Designing a minibinder for a Roadblock/LAMTOR2 domain protein

The surface this binder covers is a helix and the exposed edge of a neighboring β-sheet on a Roadblock/LAMTOR2 domain-containing protein from Selaginella moellendorffii. The binder, a 75-residue miniprotein, lays its first helix against the target's helix and pairs its first strand with the sheet's edge. All structures and changes in binding described here are computed, and none is measured.

Target sequence: MQYVSEETLKSISSHKGIVGTILTDSLGIPIKSSMDHATTTQYARYVALIVMKSKNLAADIEPTDTMMLVRVRTKLHELIVVPSEDYYIIIVQKVVVGDEHQHHQHHHQRQ

Starting binder: MKELKDLPPSVRALIKVLKDFLGPEAEEVQIEFENGVLDIEIDYDEETGERDITLTLEQRDADGEIRTATIDIRV

In silico complex, binder last:
């Protein structure tokens, strides 16, 4: 299994609206983080629990199905959790992006 | 209305983790599977401290048909 490269994590973090990224092992122990220690530790722990309970739920629903993604939305943030056998990637985004005008607009327009 | 204890154990366990982690701020959790989506919408009532939780399971069967089931819970 390949590690997620540091360049890939930096590329993700450079996107507008991204608050931070956290890479953990499958036990929820942080490997790399762009966020402060307290936030990293808390999020890594809770995400590991959410993933474990979600896998148990998936097994009850359809044991042959594969969990691809977990999204957790709050009023201010969205956490996107990409589970893998060996690690989790946690992406933290703002729900409301203040500088939406700076993003590419109309790049697949139907005019 | 359904009670938390009436839910399958796996659903109860997930809801408890979400309550502990997010408190009143959680609004939605989506779990995407290869052949389905479980959506958990959480509506927190600030006046009572209770939550209205709507679980919607959408699954694609072998024939490609999509089946949907919904459960509403107040906790």
């Amino acid at each position: 299994m390949q590690y997620v490269s540091e360049e890939t994590l930096k590329s993700i973090s450079s996107h507008k609206g991204i608050v931070g990224t956290i890479l953990t092992d499958s036990l929820g122990i942080p490997i790399k983080s762009s966020m402060d220690h307290a936030t990293t530790t808390q999020y890594a722990r809770y995400v590991a629990l959410i993933v474990m309970k979600s896998k148990n739920l998936a097994a009850d629903i359809e044991p042959t199905d594969t969990m691809m993604l977990v999204r957790v939305r709050t009023k201010l943030h969205e956490l996107i959790v990409v589970p893998s056998e060996d690690y989790y990637i946690i992406i933290v985004q703002k729900v409301v992006v203040g500088d939406e005008h700076q993003h590419h607009q109309h790049h697949h327009q139907r005019q | 209305m359904k009670e938390l204890k009436d839910l399958p154990p796996s659903v109860r366990a997930l809801i408890k983790v979400l309550k502990d982690f997010l408190g009143p701020e959680a609004e939605e959790v989506q779990i995407e599977f290869e052949n389905g989506v479980l959506d958990i919408e959480i509506d927190y009532d600030e006046e009572t401290g209770e939550r209205d939780i709507t679980l919607t399971l959408e699954q694609r069967d072998a024939d490609g048909e999509i089946r949907t089931a919904t459960i509403d819970i107040r906790v």

Every swap is in the binder. Each variant is built on, and compared with, the reference, meaning the best design so far.

What happens with E32W and L38Y together? Binder E32 pairs its backbone with target M68 and L69 and forms a salt bridge with R71, while binder L38 rests on target L57. The variant is a far poorer predicted binder. The pose changes, and neither new residue keeps a steady contact. The bulky rings may not fit the original arrangement, though neither swap can be blamed individually.

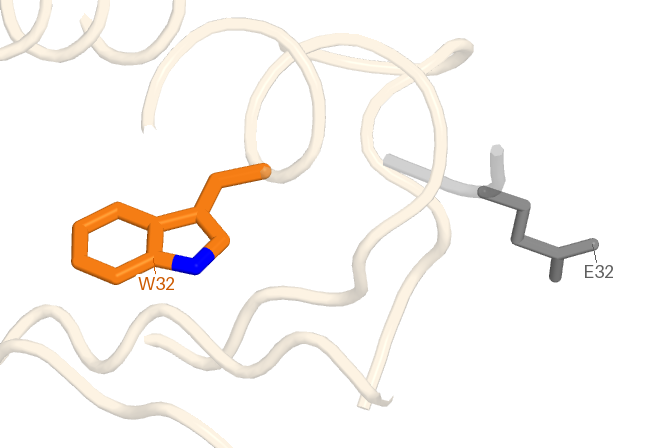
E32W, with the old binder overlaid on the new pose, shows the old side chain in gray and the new in orange; target residues, blue in close-ups, are too distant to appear. Here and below, any dashes link polar atoms that lie close in one sampled model; a bond that most other predictions lack is treated as absent in the text.

How do S10Q and E28S fare? Binder S10 touches target L57 and hydrogen-bonds to D60, and binder E28 pairs with target R73 through the backbone. This variant scores above the reference and replaces it. Q10 lies against target N56 and L57, S28 keeps the pairing, and binder N35 and Q59 gain hydrogen bonds to target D65 and the A58 backbone, respectively. Glutamine's longer reach along the helix may help, but the swaps are not tested separately.

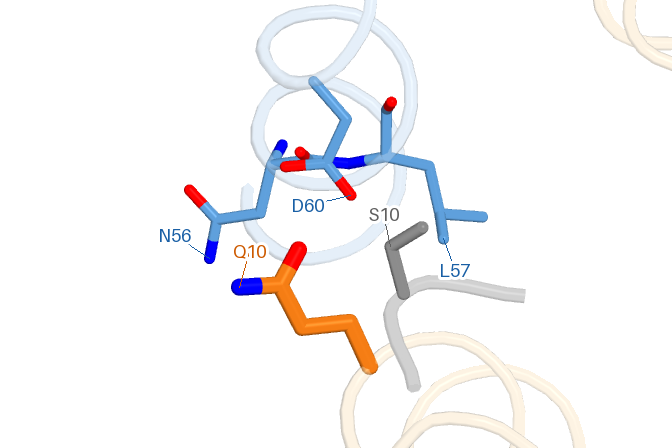
S10Q is shown with target N56, L57 and D60.

What about L22V, E27N and I31K? Binder L22 touches target V72, binder E27 lies along target R73, T74 and K75, and binder I31 sits among target S54, M67 and V70. The combination scores far below the reference. No reliable pose emerges, so the new contacts are unknown. Burying lysine's charge in a largely nonpolar site is a plausible cause, although the other swaps may contribute.

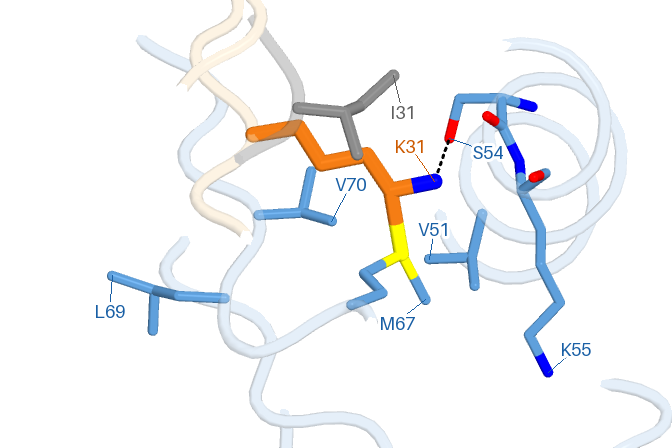
I31K is shown with nearby target residues, including S54, M67 and V70.

Does D43E make a difference? Binder D43, on the second strand, has no lasting contact with the target. Predicted binding is about the same. Glutamate also stays clear of the target, so a slightly longer acid presumably has nothing to gain here.

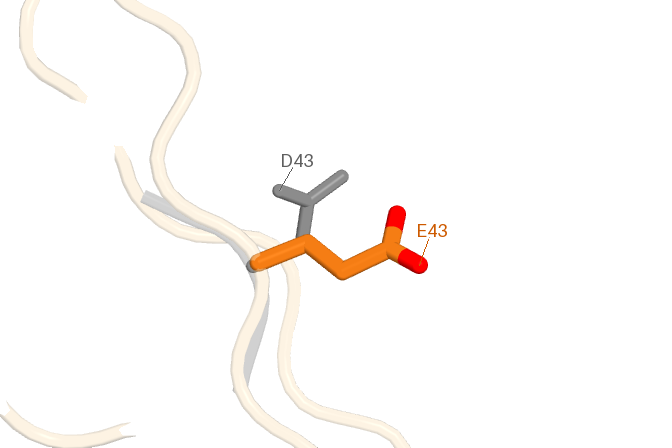
D43E is shown with no target residue near enough to draw.

What does E32Q do? In the reference, binder E32 pairs with the backbone of target M68 and L69 and leans on L69. The variant scores about level. Q32 keeps the pairing but loses the side-chain contact, suggesting that the backbone does the main work and the negative charge is dispensable.

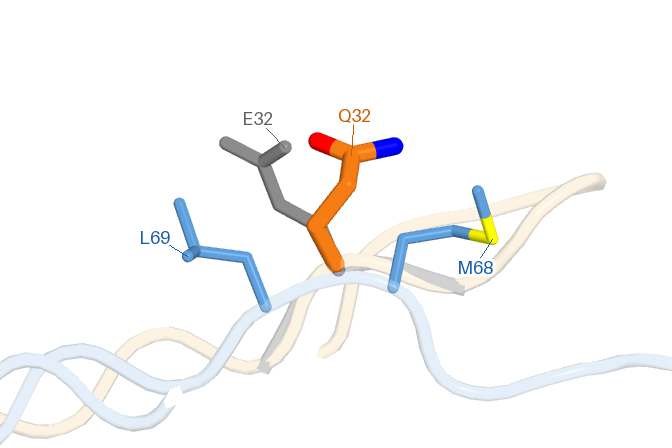
E32Q is shown with target M68 and L69.

And E32R, together with R67M? Binder E32 again starts paired with target M68 and L69, and binder R67 only grazes target I61. Predicted binding is essentially unchanged. R32 preserves the pairing, and binder M67 settles against target I61 with no net benefit. Position 32 appears to accept either charge while its backbone stays in place.

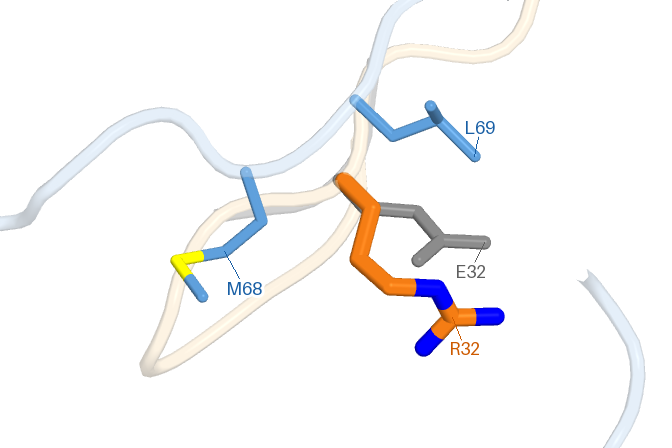
E32R is shown beside target M68 and L69.

What comes of F21L and E34L? Binder F21 contacts target Y43, Y46, I50 and L79. Binder E34 touches target M68 and bonds through its backbone to D65 and T66, with its charge near that of D65. The pair scores about the same as the reference. L21 retains only target Y46, while L34 keeps the backbone bonds and the M68 contact. Either both changes matter little, or relief of charge repulsion offsets the lost packing.

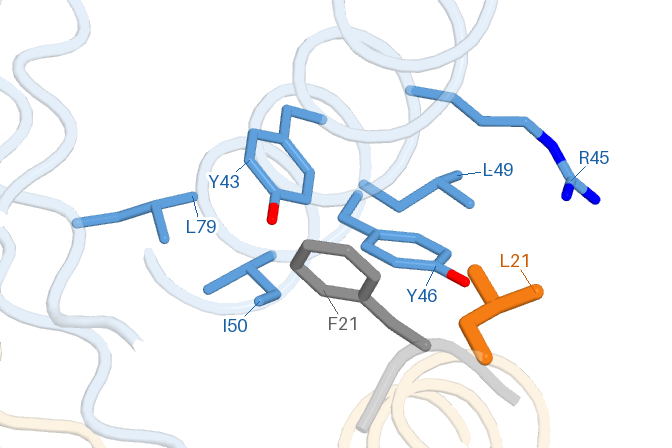
F21L is shown with target residues including Y43, Y46, I50 and L79.

How does the design respond to I31Y, Q59L and D61H? Binder I31 occupies the site at target S54, M67 and V70. Binder Q59 touches target I61 and hydrogen-bonds to D65 and the A58 backbone, and binder D61 skims target I61 and E62. The variant is predicted to bind far more weakly. Y31 additionally reaches target K55, L59 keeps only target I61, and H61 makes no stable contact. Binder F33 also loses target T66 and M67. Tyrosine may crowd the site and displace the strand, but the lost hydrogen bonds could matter too.

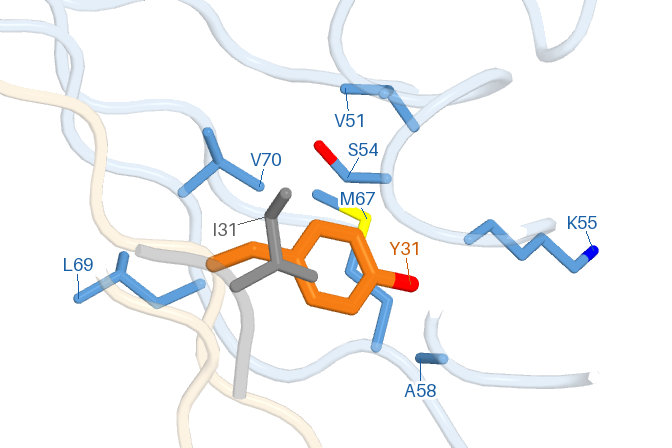
I31Y is shown among target residues including S54, K55, M67 and V70.

What if E27K is paired with Q59E? Binder E27 runs beside target R73, T74 and K75, and binder Q59 hydrogen-bonds to target A58 and D65. There is no clear change in predicted binding. K27 keeps the same contacts, while E59 loses the hydrogen bonds and lies against target I61, E62 and D65. Both swaps bring like charges together, perhaps tolerably because water can screen them.

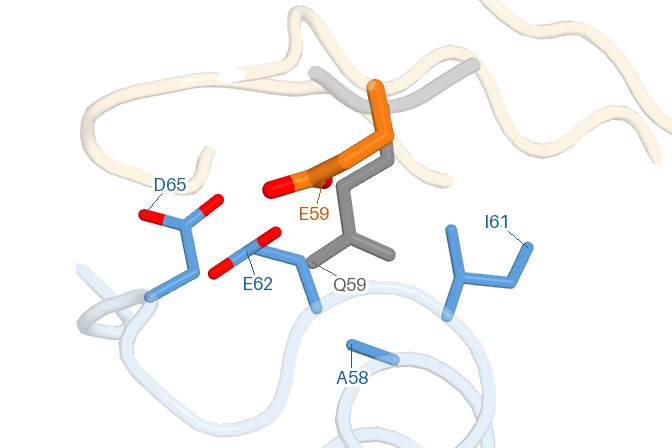
Q59E is shown with target A58, I61, E62 and D65.

What is the effect of E34V alone? Binder E34 makes backbone bonds to target D65 and T66 and touches M68. The variant scores on a par with the reference. V34 keeps these contacts and also leans on target T66. Removing the acid near target D65 brings no evident gain, so that repulsion is probably mild.

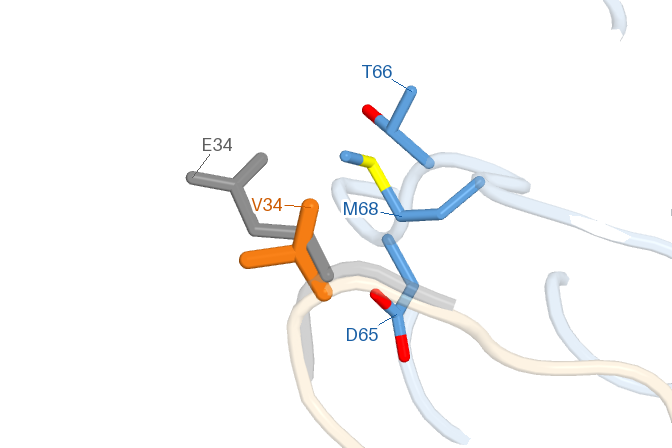
E34V is shown with target D65, T66 and M68.

Where do D20A, F21E and E25D lead? Binder D20 touches target Y46, binder F21 lies among target Y43, Y46, I50 and L79, and binder E25 pairs with the backbone of target K75. Predicted binding holds roughly steady. A20 loses contact, D25 keeps its pairing, and E21 forms a salt bridge with target R45 while touching Y46 and L49. This end of the helix seems able to trade aromatic packing for polar contact.

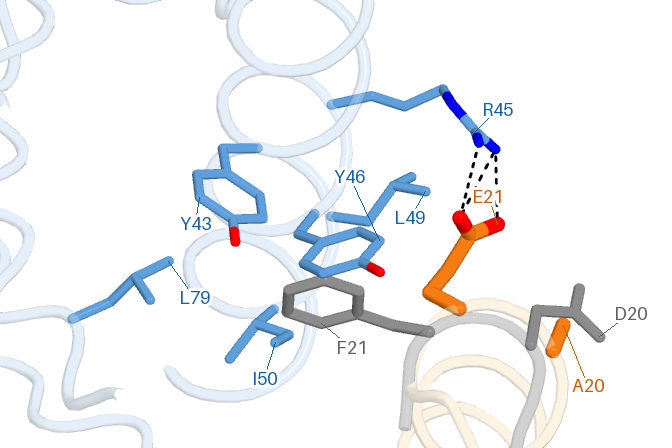
F21E and D20A are shown with target residues including R45, Y46 and L49.

What follows from A26I, F33L and Q59Y? Binder A26 brushes target R73 and T74, binder F33 contacts target A58, D65, T66 and M67, and binder Q59 sits by target A58, I61 and D65. This variant is a better predicted binder and becomes the reference. I26 remains peripheral, L33 exchanges target T66 for I61, and Y59 lies against target E62. Binder K2 and L7 also gain contacts with target D60 and L57, respectively. Leucine and tyrosine may fit the end of the target helix better, though no swap can be credited alone.

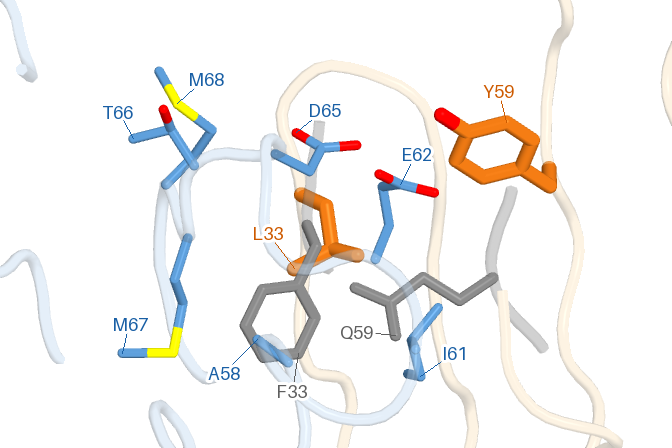
F33L and Q59Y are shown with target residues including A58, I61, E62, D65 and M67.

How do V17A and D20E compare? Binder V17 touches target L49 and K53, and binder D20 hydrogen-bonds to target Y46. The variant scores much like the reference. A17 reaches the same residues, and E20 stays against target Y46 without the hydrogen bond. Binder F21 shifts its contacts, suggesting that the helix adjusts to modest size changes.

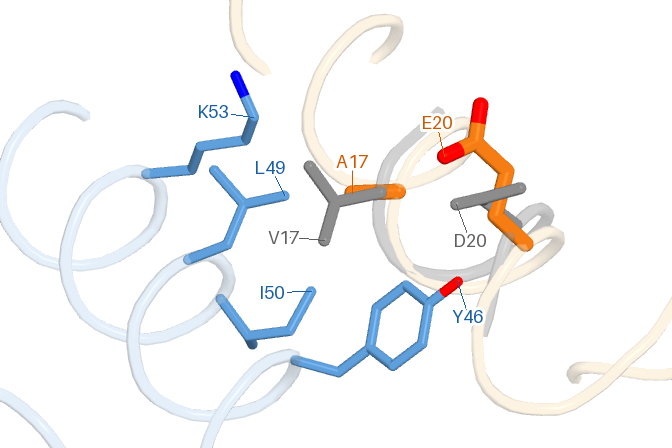
V17A and D20E are shown with target Y46, L49, I50 and K53.

What does E27D change? Binder E27 pairs with the backbone of target R73 and touches T74 and K75. Predicted binding stays about level. D27 keeps the pairing and forms a salt bridge with target K75. Since the variant with lysine here also scores level, charge at this position probably counts for little.

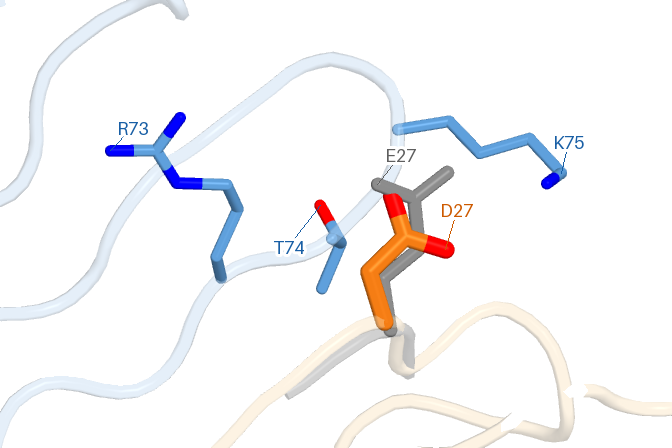
E27D is shown with target R73, T74 and K75.

Does I53A matter? Binder I53, on the third strand, makes no persistent contact with the target. The variant is predicted to bind more tightly and is carried forward as the reference. A53 makes no such contact either, although binder L7 now reaches target I61. The contacts do not explain the gain well; a change in the binder's own packing is one possibility.

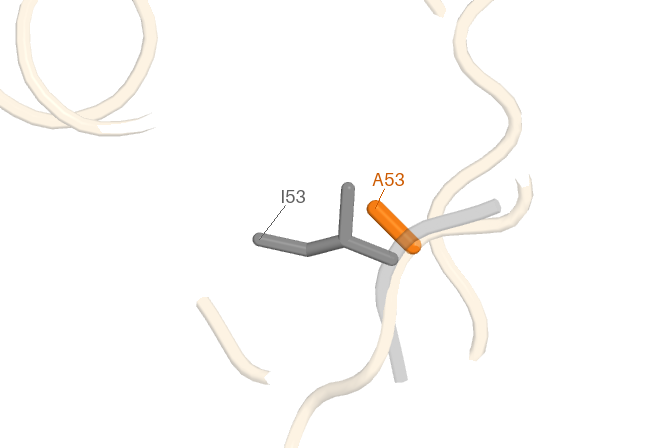
I53A is shown with no target residue within drawing range.

What happens with D6E and L22F? Binder D6 has no regular contact with the target, and binder L22 touches target T74. The result is about even with the reference. E6 remains out of contact, while F22 spreads across target V72, T74 and L79. Binder F21 loses target I50, so the larger ring may simply redistribute the packing.

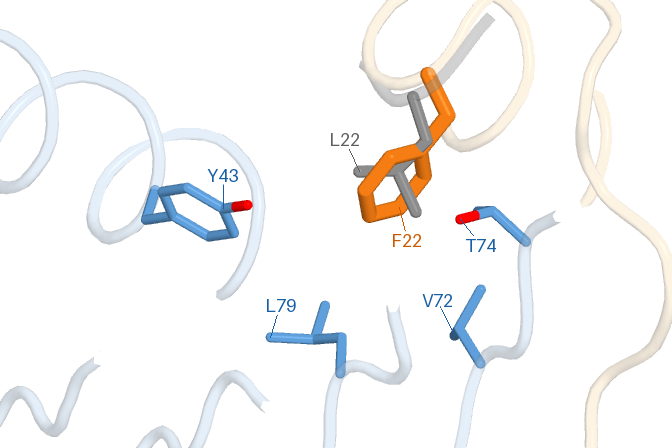
L22F is shown with target Y43, V72, T74 and L79.

And what of E34A? Binder E34 touches target M68 and holds target D65 and T66 through backbone bonds. Predicted binding is again about the same. A34 loses the M68 contact but keeps those bonds. As with leucine and valine here, the backbone appears to matter more than the side chain.

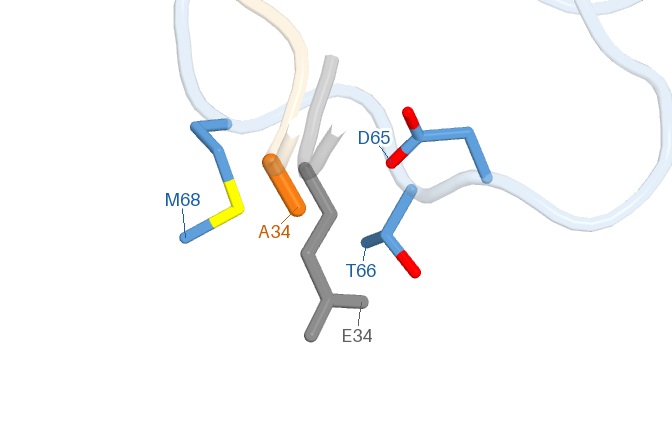
E34A is shown with target D65, T66 and M68.

The best design overall carries S10Q, A26I, E28S, F33L, I53A and Q59Y. It is a far better predicted binder than the starting design, and its interface is modelled with confidence.

Final binder: MKELKDLPPQVRALIKVLKDFLGPEIESVQIELENGVLDIEIDYDEETGERDATLTLEYRDADGEIRTATIDIRV

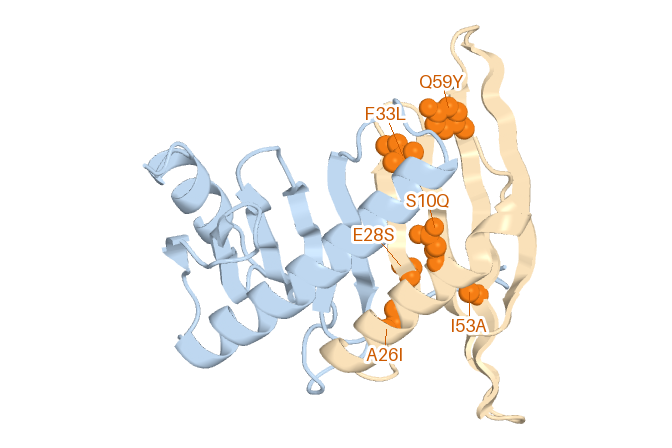
The final complex shows the target in pale blue, the binder in pale orange and the side chains that differ from the start as orange spheres.

What does this target want from a binder? The predictions favor an intact strand pairing, with binder positions 27 to 34 running along the target from R73 to D65. Side chains at binder 27, 32 and 34 can vary, and adjusting their charge brings no clear benefit. Beside this strand, the favored design uses aliphatic residues at binder 7, 11, 14, 18, 29, 31, 33 and 38 to cover target I50, L57, I61, M67, V70 and V72, though most are never varied.

Around the end of the target helix, the predictions favor glutamine at binder 10, leucine at 33 and tyrosine at 59, each introduced alongside other swaps. Alanine at binder 53 is favored on its own, despite lying outside the interface. Binder positions 17 and 20 to 22 appear more adaptable. The predictions argue against lysine or tyrosine at binder 31 and against large aromatics at 32 and 38 together, with the caution that each of these large losses comes from a variant with more than one swap.